# Editing a nanobody against an XdhC family protein

The target was an XdhC family protein, or possibly one domain of it, from a Thermoanaerobaculia bacterium.

Target sequence: MTETVDSLLAASAAEGETVALATVVAGPGTGSRLLVWPAGHTFGDLGWPRLNQRVALYAEQMFDRGAGAPLIKRFAVPGAAEAEVRIDFLSGTAR

Starting nanobody (VHH): QVQLVESGGGLVQAGGSLRLSCAASGSISSILVMGWYRQAPGKQRELVAVINSGGFSNYADSVEGRSTISSDNAKNTVYLQLSSLKPEDTAVYYCNALIILRGGPPSFGEYWGQGTQVTVSS

Here is the predicted structure of the unmutated complex.
Amino acid sequence: MTETVDSLLAASAAEGETVALATVVAGPGTGSRLLVWPAGHTFGDLGWPRLNQRVALYAEQMFDRGAGAPLIKRFAVPGAAEAEVRIDFLSGTAR
Amino acid sequence: QVQLVESGGGLVQAGGSLRLSCAASGSISSILVMGWYRQAPGKQRELVAVINSGGFSNYADSVEGRSTISSDNAKNTVYLQLSSLKPEDTAVYYCNALIILRGGPPSFGEYWGQGTQVTVSS
């Protein structure tokens, strides 16, 4: 019943589904996670609605380009600060 | 379960090099991503480098050009070569991995090593 970022990621991997996992690795919100699917829906929270939206939009753009490499990108957040976000593009095991 | 074991840390002179290793063992179905973080005294832990199962990698700005991450997928091992070391690189370096566990329903986990100290003297 209880869905988490981790359980949804495991389920996506099992079904061979492509998903992006965003993680704040430095700055405000460190440790927070967001899943982004190619269709644009998300699950999780990086700490601010605008950060979630910007990260999701960026991940969607990279899906369109066929991105496979991990990305590291900094995003402005309230308080004249930046969050450094790692984005991993993950595919389930192929057939 | 899963264990990450780092090695290769130590004391080195400024301008020197070190190679860090991290081996993953346990009930592993697949490793999605491995990477390295570091934490200097009084500072937040920061990302250093990351590599995925396809061999694609990326680096934090602070170490780009002075570090190389690589993997030996057959050994579930990741390496971080640090060169042109500076006193500012002094930190505990932690291995990190995103792993799908072997077993019944698919299970995902994030794992950390215990850390290896790197000390760069002037």

The site on the target spanned a helical stretch from Asp6 to Ala14, strand residues including Leu21, Val25, Arg33, Ile72, Arg86, Asp88 and Leu90, and loop residues Gly68 to Pro70 and Ser91. Numbering runs sequentially along each chain, without an antibody scheme.

All structures and binding effects here came from calculation, not experiment. Each mutant carried edits to the nanobody and was compared with the baseline, the best design up to that point.

## 1. Position 108

Changing phenylalanine 108 to leucine in CDR3 decreased predicted affinity. Both side chains lay against the target's helical residues Asp6, Leu9 and Ala10. With the partners unchanged, the broader aromatic ring probably just covered this surface better.

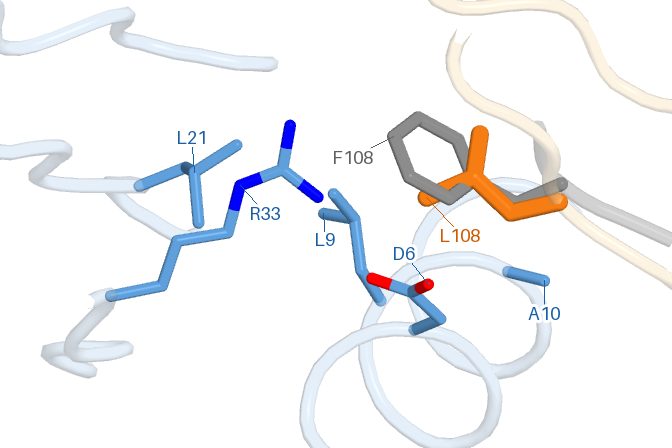
Phenylalanine 108 to leucine near target Asp6, Leu9 and Ala10, with the old side chain gray, the new one orange and target residues blue. Here and below, any dashes link polar atoms that lie close in one sampled model; the description keeps to bonds found in a majority of the models.

## 2. Position 33

The CDR1 edit valine 33 to threonine was favored by the calculation. Valine had rested against the target's Asp88, whereas threonine hydrogen-bonded to its Arg86. A hydroxyl in place of a methyl plausibly suited these charged neighbors. This mutant became the baseline.

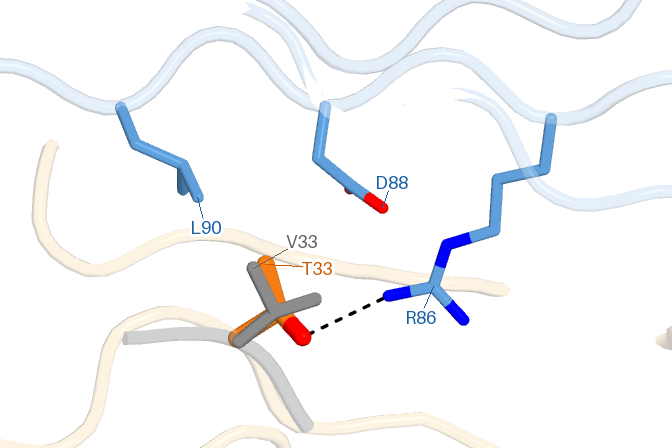
Valine 33 to threonine beside target Arg86, Asp88 and Leu90.

## 3. Position 107

With serine 107 to tryptophan in CDR3, the modelled interface deteriorated. Serine had only grazed target Ala10; tryptophan leaned on both Ser7 and Ala10, and binder Phe108 reached target Leu21. Elsewhere, however, binder Tyr37, Val50 and Asp61 lost contacts with target Val25, Arg86 and Arg74, respectively, the last a salt bridge. The bulky ring may have shifted the whole nanobody.

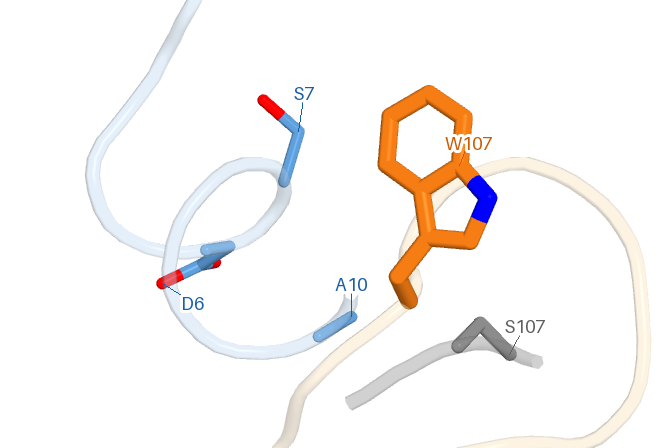
Serine 107 to tryptophan near target Asp6, Ser7 and Ala10.

## 4. Position 33

Threonine 33 to serine came out ahead in the prediction. Serine kept the hydrogen bond to target Arg86 and added one to Asp88. Binder Leu32 and Leu98 also settled against Asp88, and Phe108 against target Leu21, although Val50 left Arg86. Removing the methyl probably allowed a closer fit. Ser33 was carried forward.

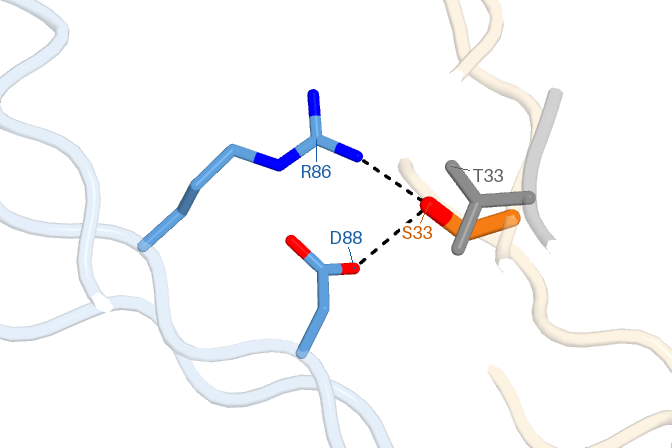
Threonine 33 to serine beside target Arg86 and Asp88.

## 5. Position 57

Serine 57 to threonine, in CDR2, sharply decreased predicted affinity. Serine had brushed target Pro70, and threonine merely brushed Ala69. Despite gains nearby, binder Ser33 and Leu32 lost their contacts with target Asp88, and Tyr37 came away from target Val25. The branched side chain may have reshaped the loop, with costs across the interface.

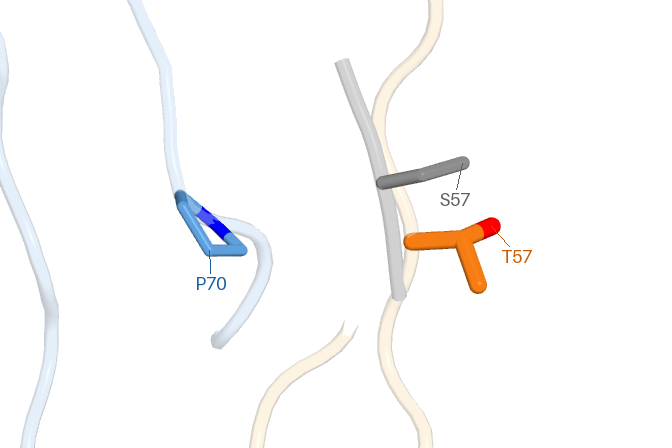
Serine 57 to threonine near target Pro70.

## 6. Position 56

The calculation disfavored phenylalanine 56 to isoleucine in CDR2. Either residue sat against target Ala69, and binder Val50 even regained its contact with target Arg86. The contacts did not explain the decline.

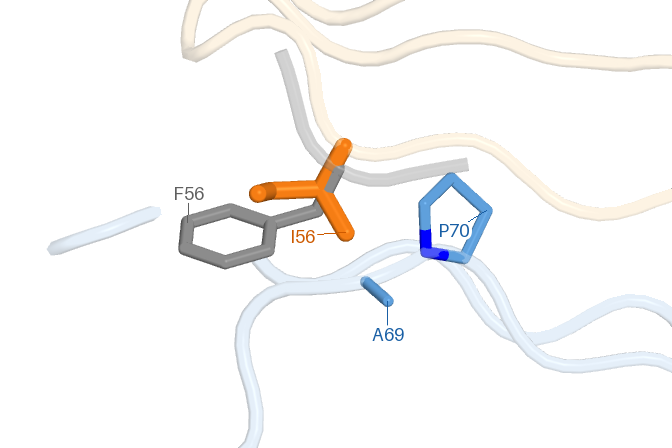
Phenylalanine 56 to isoleucine beside target Ala69 and Pro70.

## 7. Position 96

Asparagine 96 to aspartate, at the base of CDR3, left predicted affinity essentially unchanged. A hydrogen bond to target Arg86 became a salt bridge, while packing elsewhere was both gained and lost. Burying a charge means stripping away its water, which may have offset the attraction. The baseline kept Asn96.

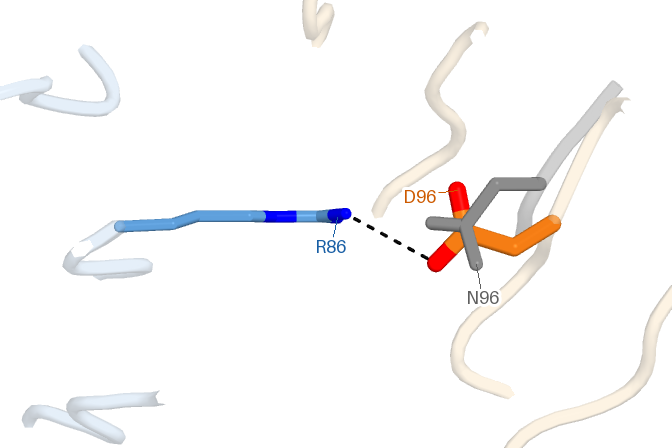
Asparagine 96 to aspartate facing target Arg86.

## 8. Positions 52 and 58

Asparagine 52 to leucine together with asparagine 58 to alanine, both in CDR2, was strongly disfavored. Asn52 had hydrogen-bonded to the target backbone at Gly68 and rested on Pro70, while Asn58 had bonded to the Pro70 backbone. The mutant could not be placed reliably on the target. Neither new side chain can hydrogen-bond, a likely cause, but their effects were not separated.

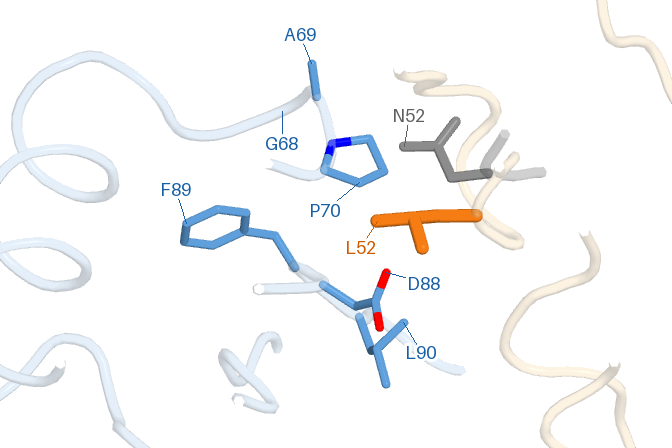
Asparagine 52 to leucine near target Gly68, Ala69 and Pro70.

## 9. Position 33

Serine 33 to arginine was predicted to be very harmful. Where serine had linked target Arg86 and Asp88, arginine left the binding orientation uncertain. It could in principle pair with Asp88, but it was probably too long for the space and brought positive charge close to Arg86.

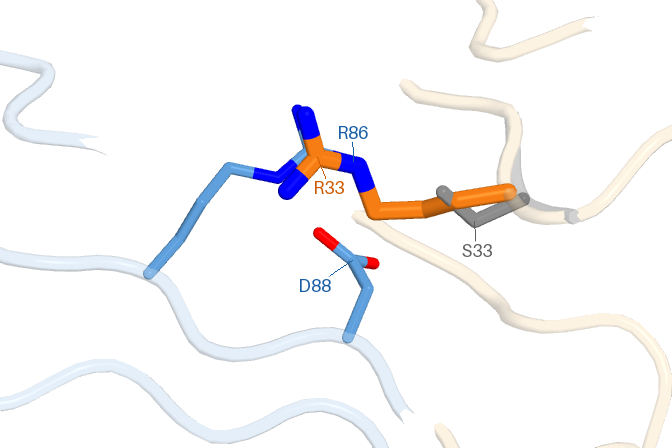
Serine 33 to arginine, laid onto the baseline's pose, beside target Arg86 and Asp88.

## 10. Positions 32 and 107

Combining leucine 32 to aspartate in CDR1 with serine 107 to asparagine in CDR3 came out far behind in the prediction. No dependable binding arrangement emerged. Leu32 had packed against target Asp88 and Leu90, whereas Ser107 had hardly met target Ala10. A carboxylate beside an acid and a hydrophobic residue seemed the likelier problem, though neither edit was tested alone.

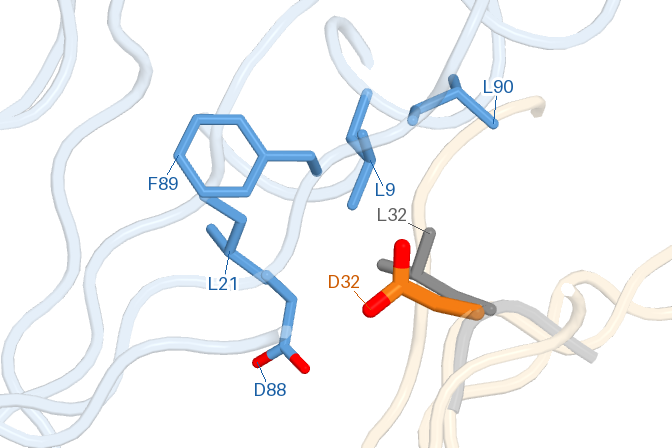
Leucine 32 to aspartate, laid onto the baseline's pose, near target Leu9, Leu21, Asp88 and Leu90.

## 11. Position 50

Valine 50 to isoleucine in CDR2 was predicted to be harmless but brought no clear gain. Valine had contacted target Pro70, and the longer isoleucine also reached Ile72 and Arg86. The patch apparently accepted either branched hydrophobic residue. Val50 stayed.

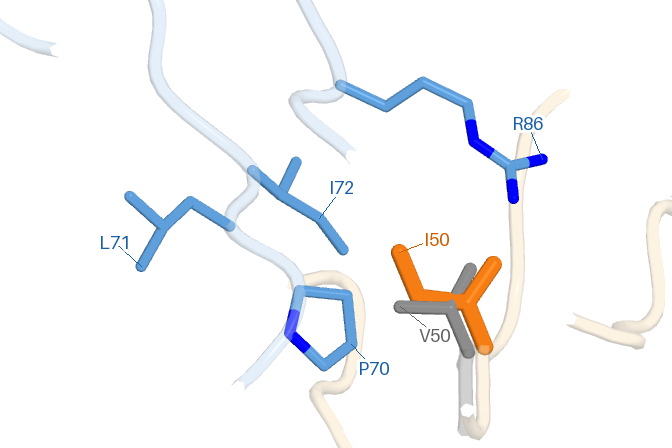
Valine 50 to isoleucine among target Pro70, Ile72 and Arg86.

## 12. Positions 33 and 98

The modelled interface deteriorated badly when serine 33 to valine was paired with leucine 98 to isoleucine in CDR3. Valine touched target Asp88 but could not make serine's hydrogen bonds. Isoleucine gave up leucine's packing on Asp88 and only skimmed target Leu21 and Arg86. The result fitted the earlier preference for a hydroxyl at 33, but the share due to Ile98 remained unknown.

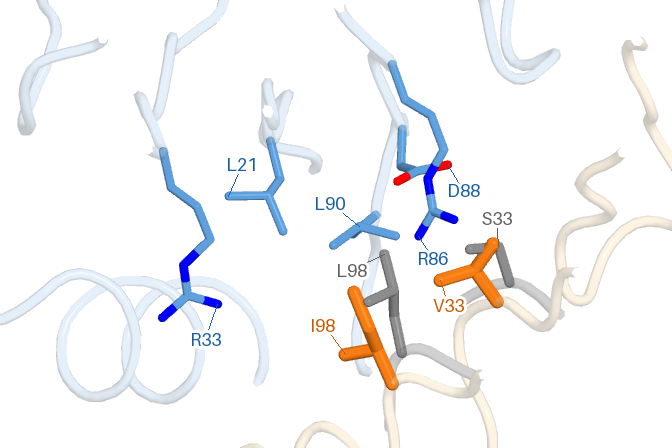
Serine 33 to valine and leucine 98 to isoleucine near target Leu21, Arg86 and Asp88.

## 13. Position 50

Predicted affinity decreased steeply with valine 50 to serine. Valine had rested on target Pro70, and with serine the complex had no trustworthy geometry. Since isoleucine had been tolerated, this position seemed to need nonpolar bulk, which a small polar residue cannot supply.

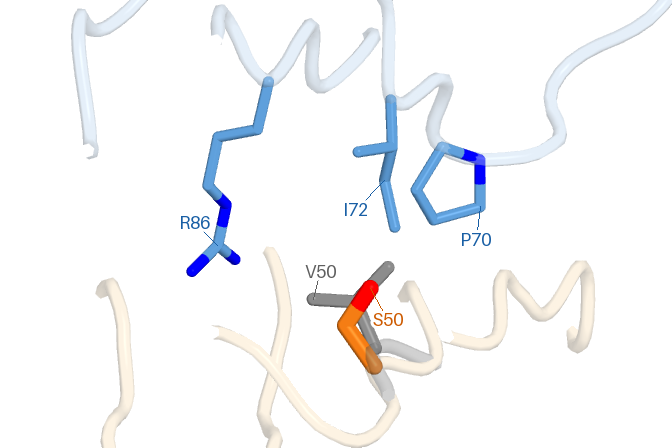
Valine 50 to serine, laid onto the baseline's pose, near target Pro70, Ile72 and Arg86.

## 14. Positions 30 and 56

Serine 30 to arginine in CDR1, made with phenylalanine 56 to glutamate in CDR2, increased predicted affinity. Ser30 had made no lasting contact, but arginine lay along target Leu90 and hydrogen-bonded to the backbone of Ser91. Glutamate stayed against target Ala69, as phenylalanine had. Binder Leu32 traded target Asp88 for Leu9, and Leu47 and Val50 met target Arg86. Arginine's reach offered a plausible explanation, although the edits were not isolated. Both entered the baseline.

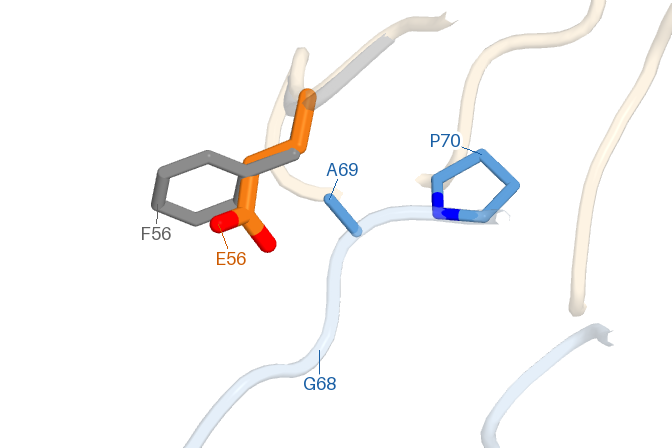
Phenylalanine 56 to glutamate beside target Gly68, Ala69 and Pro70.

## 15. Position 56

Glutamate 56 to asparagine made little difference to the prediction. Asparagine kept the contact with target Ala69, while binder Ile100 slipped off target Ala13. The negative charge therefore appeared unnecessary. Glu56 was retained.

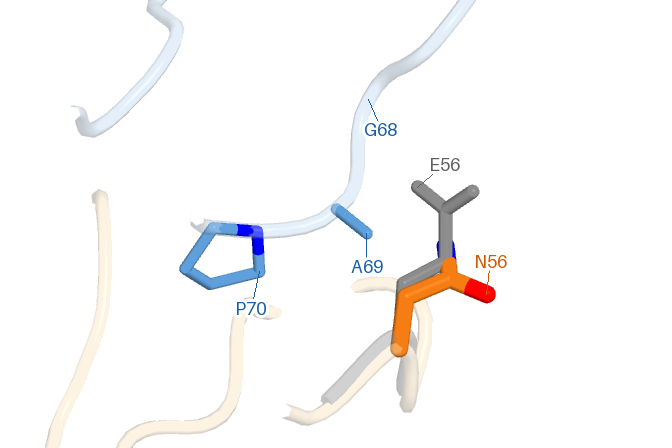
Glutamate 56 to asparagine beside target Gly68, Ala69 and Pro70.

## 16. Position 110

The calculation was roughly indifferent to glutamate 110 to serine in CDR3. The salt bridge to target Arg33 disappeared, and serine found no stable partner. That ion pair seemingly contributed little, as is common where water competes for the charges. The baseline kept Glu110.

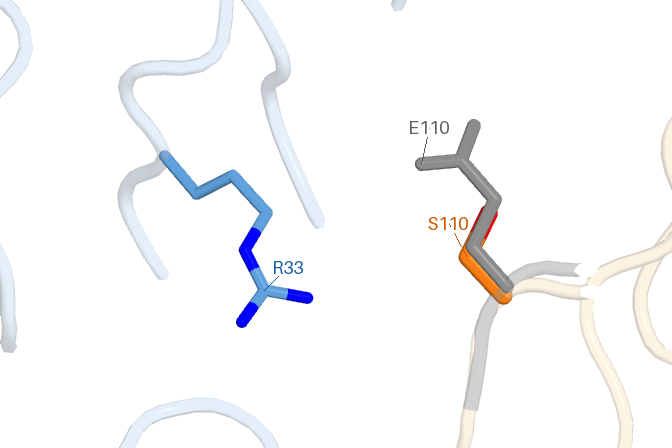
Glutamate 110 to serine near target Arg33.

## 17. Positions 52 and 107

A mutant with asparagine 52 to isoleucine and serine 107 to alanine fell far behind in the prediction. Isoleucine still touched target Pro70 but lost the hydrogen bond to the Gly68 backbone. Alanine, like serine, scarcely reached target Ala10. Binder Arg30, Leu32 and Leu47 also lost packing. Suspicion fell on the missing hydrogen bond, as in mutant 8, but Asn52 was never changed alone.

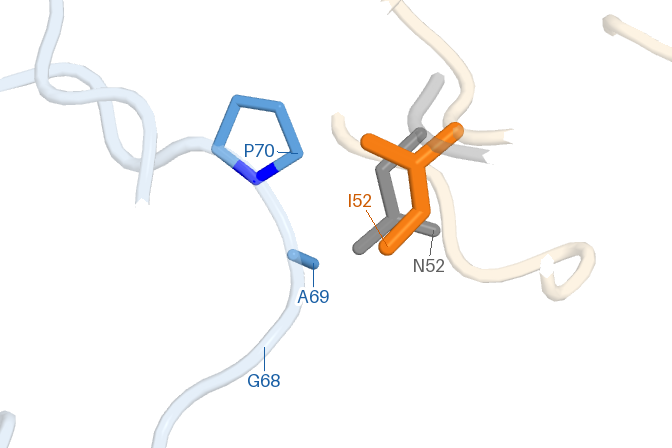
Asparagine 52 to isoleucine near target Gly68, Ala69 and Pro70.

## 18. Position 96

Asparagine 96 to tryptophan greatly decreased predicted affinity. The ring pressed against target Arg86 where asparagine had hydrogen-bonded to it. Binder Ser33 lost its own bond to Arg86, and Leu47 and Ile100 parted from target Val25 and Leu9, respectively. Given that aspartate had been tolerated, tryptophan probably crowded a space suited to a small hydrogen-bond acceptor.

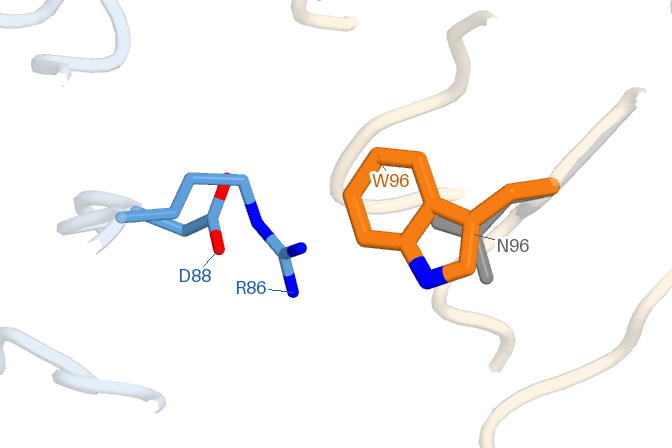
Asparagine 96 to tryptophan beside target Arg86 and Asp88.

## What this target wants from a binder

The best design was mutant 14, which carried serine 30 to arginine, valine 33 to serine and phenylalanine 56 to glutamate. It came out far ahead of the start in the prediction, with a confidently modelled interface.

Final sequence: QVQLVESGGGLVQAGGSLRLSCAASGSISRILSMGWYRQAPGKQRELVAVINSGGESNYADSVEGRSTISSDNAKNTVYLQLSSLKPEDTAVYYCNALIILRGGPPSFGEYWGQGTQVTVSS

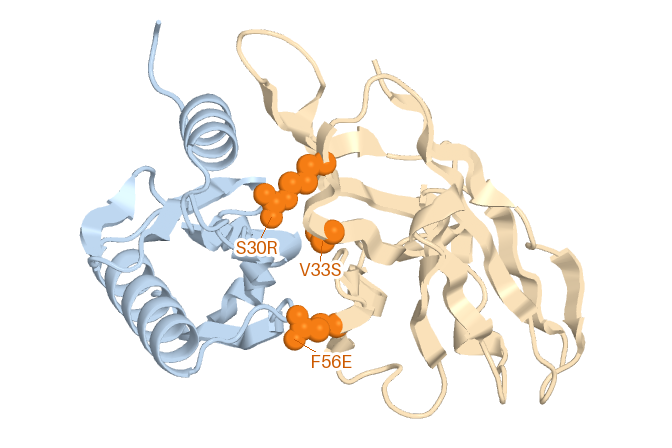
The final complex, with the target pale blue, the binder pale orange and side chains that differ from the start as orange spheres.

The predictions favored small polar partners for the target's Arg86 and Asp88: serine at binder position 33, and asparagine or aspartate at 96. Framework Tyr37 also hydrogen-bonded to Arg86, though it was never edited.

Around this polar center, the calculations preferred valine or isoleucine at binder position 50, against target Pro70, and phenylalanine over leucine at 108, against the helix. Paired edits suggested, less firmly, keeping binder Leu32 and Leu98, keeping Asn52 and Asn58 for the backbone of the target's Gly68 to Pro70 loop, and using Arg30 to reach target Leu90 and Ser91. The charges at binder positions 56 and 110 appeared dispensable.

The predictions argued against arginine at binder position 33, tryptophan at 96 or 107, serine at 50, isoleucine at 56 and threonine at 57. Added contacts or a new salt bridge did not by themselves raise predicted affinity, and preserving the fit around target Arg86 and Asp88 seemed to matter more.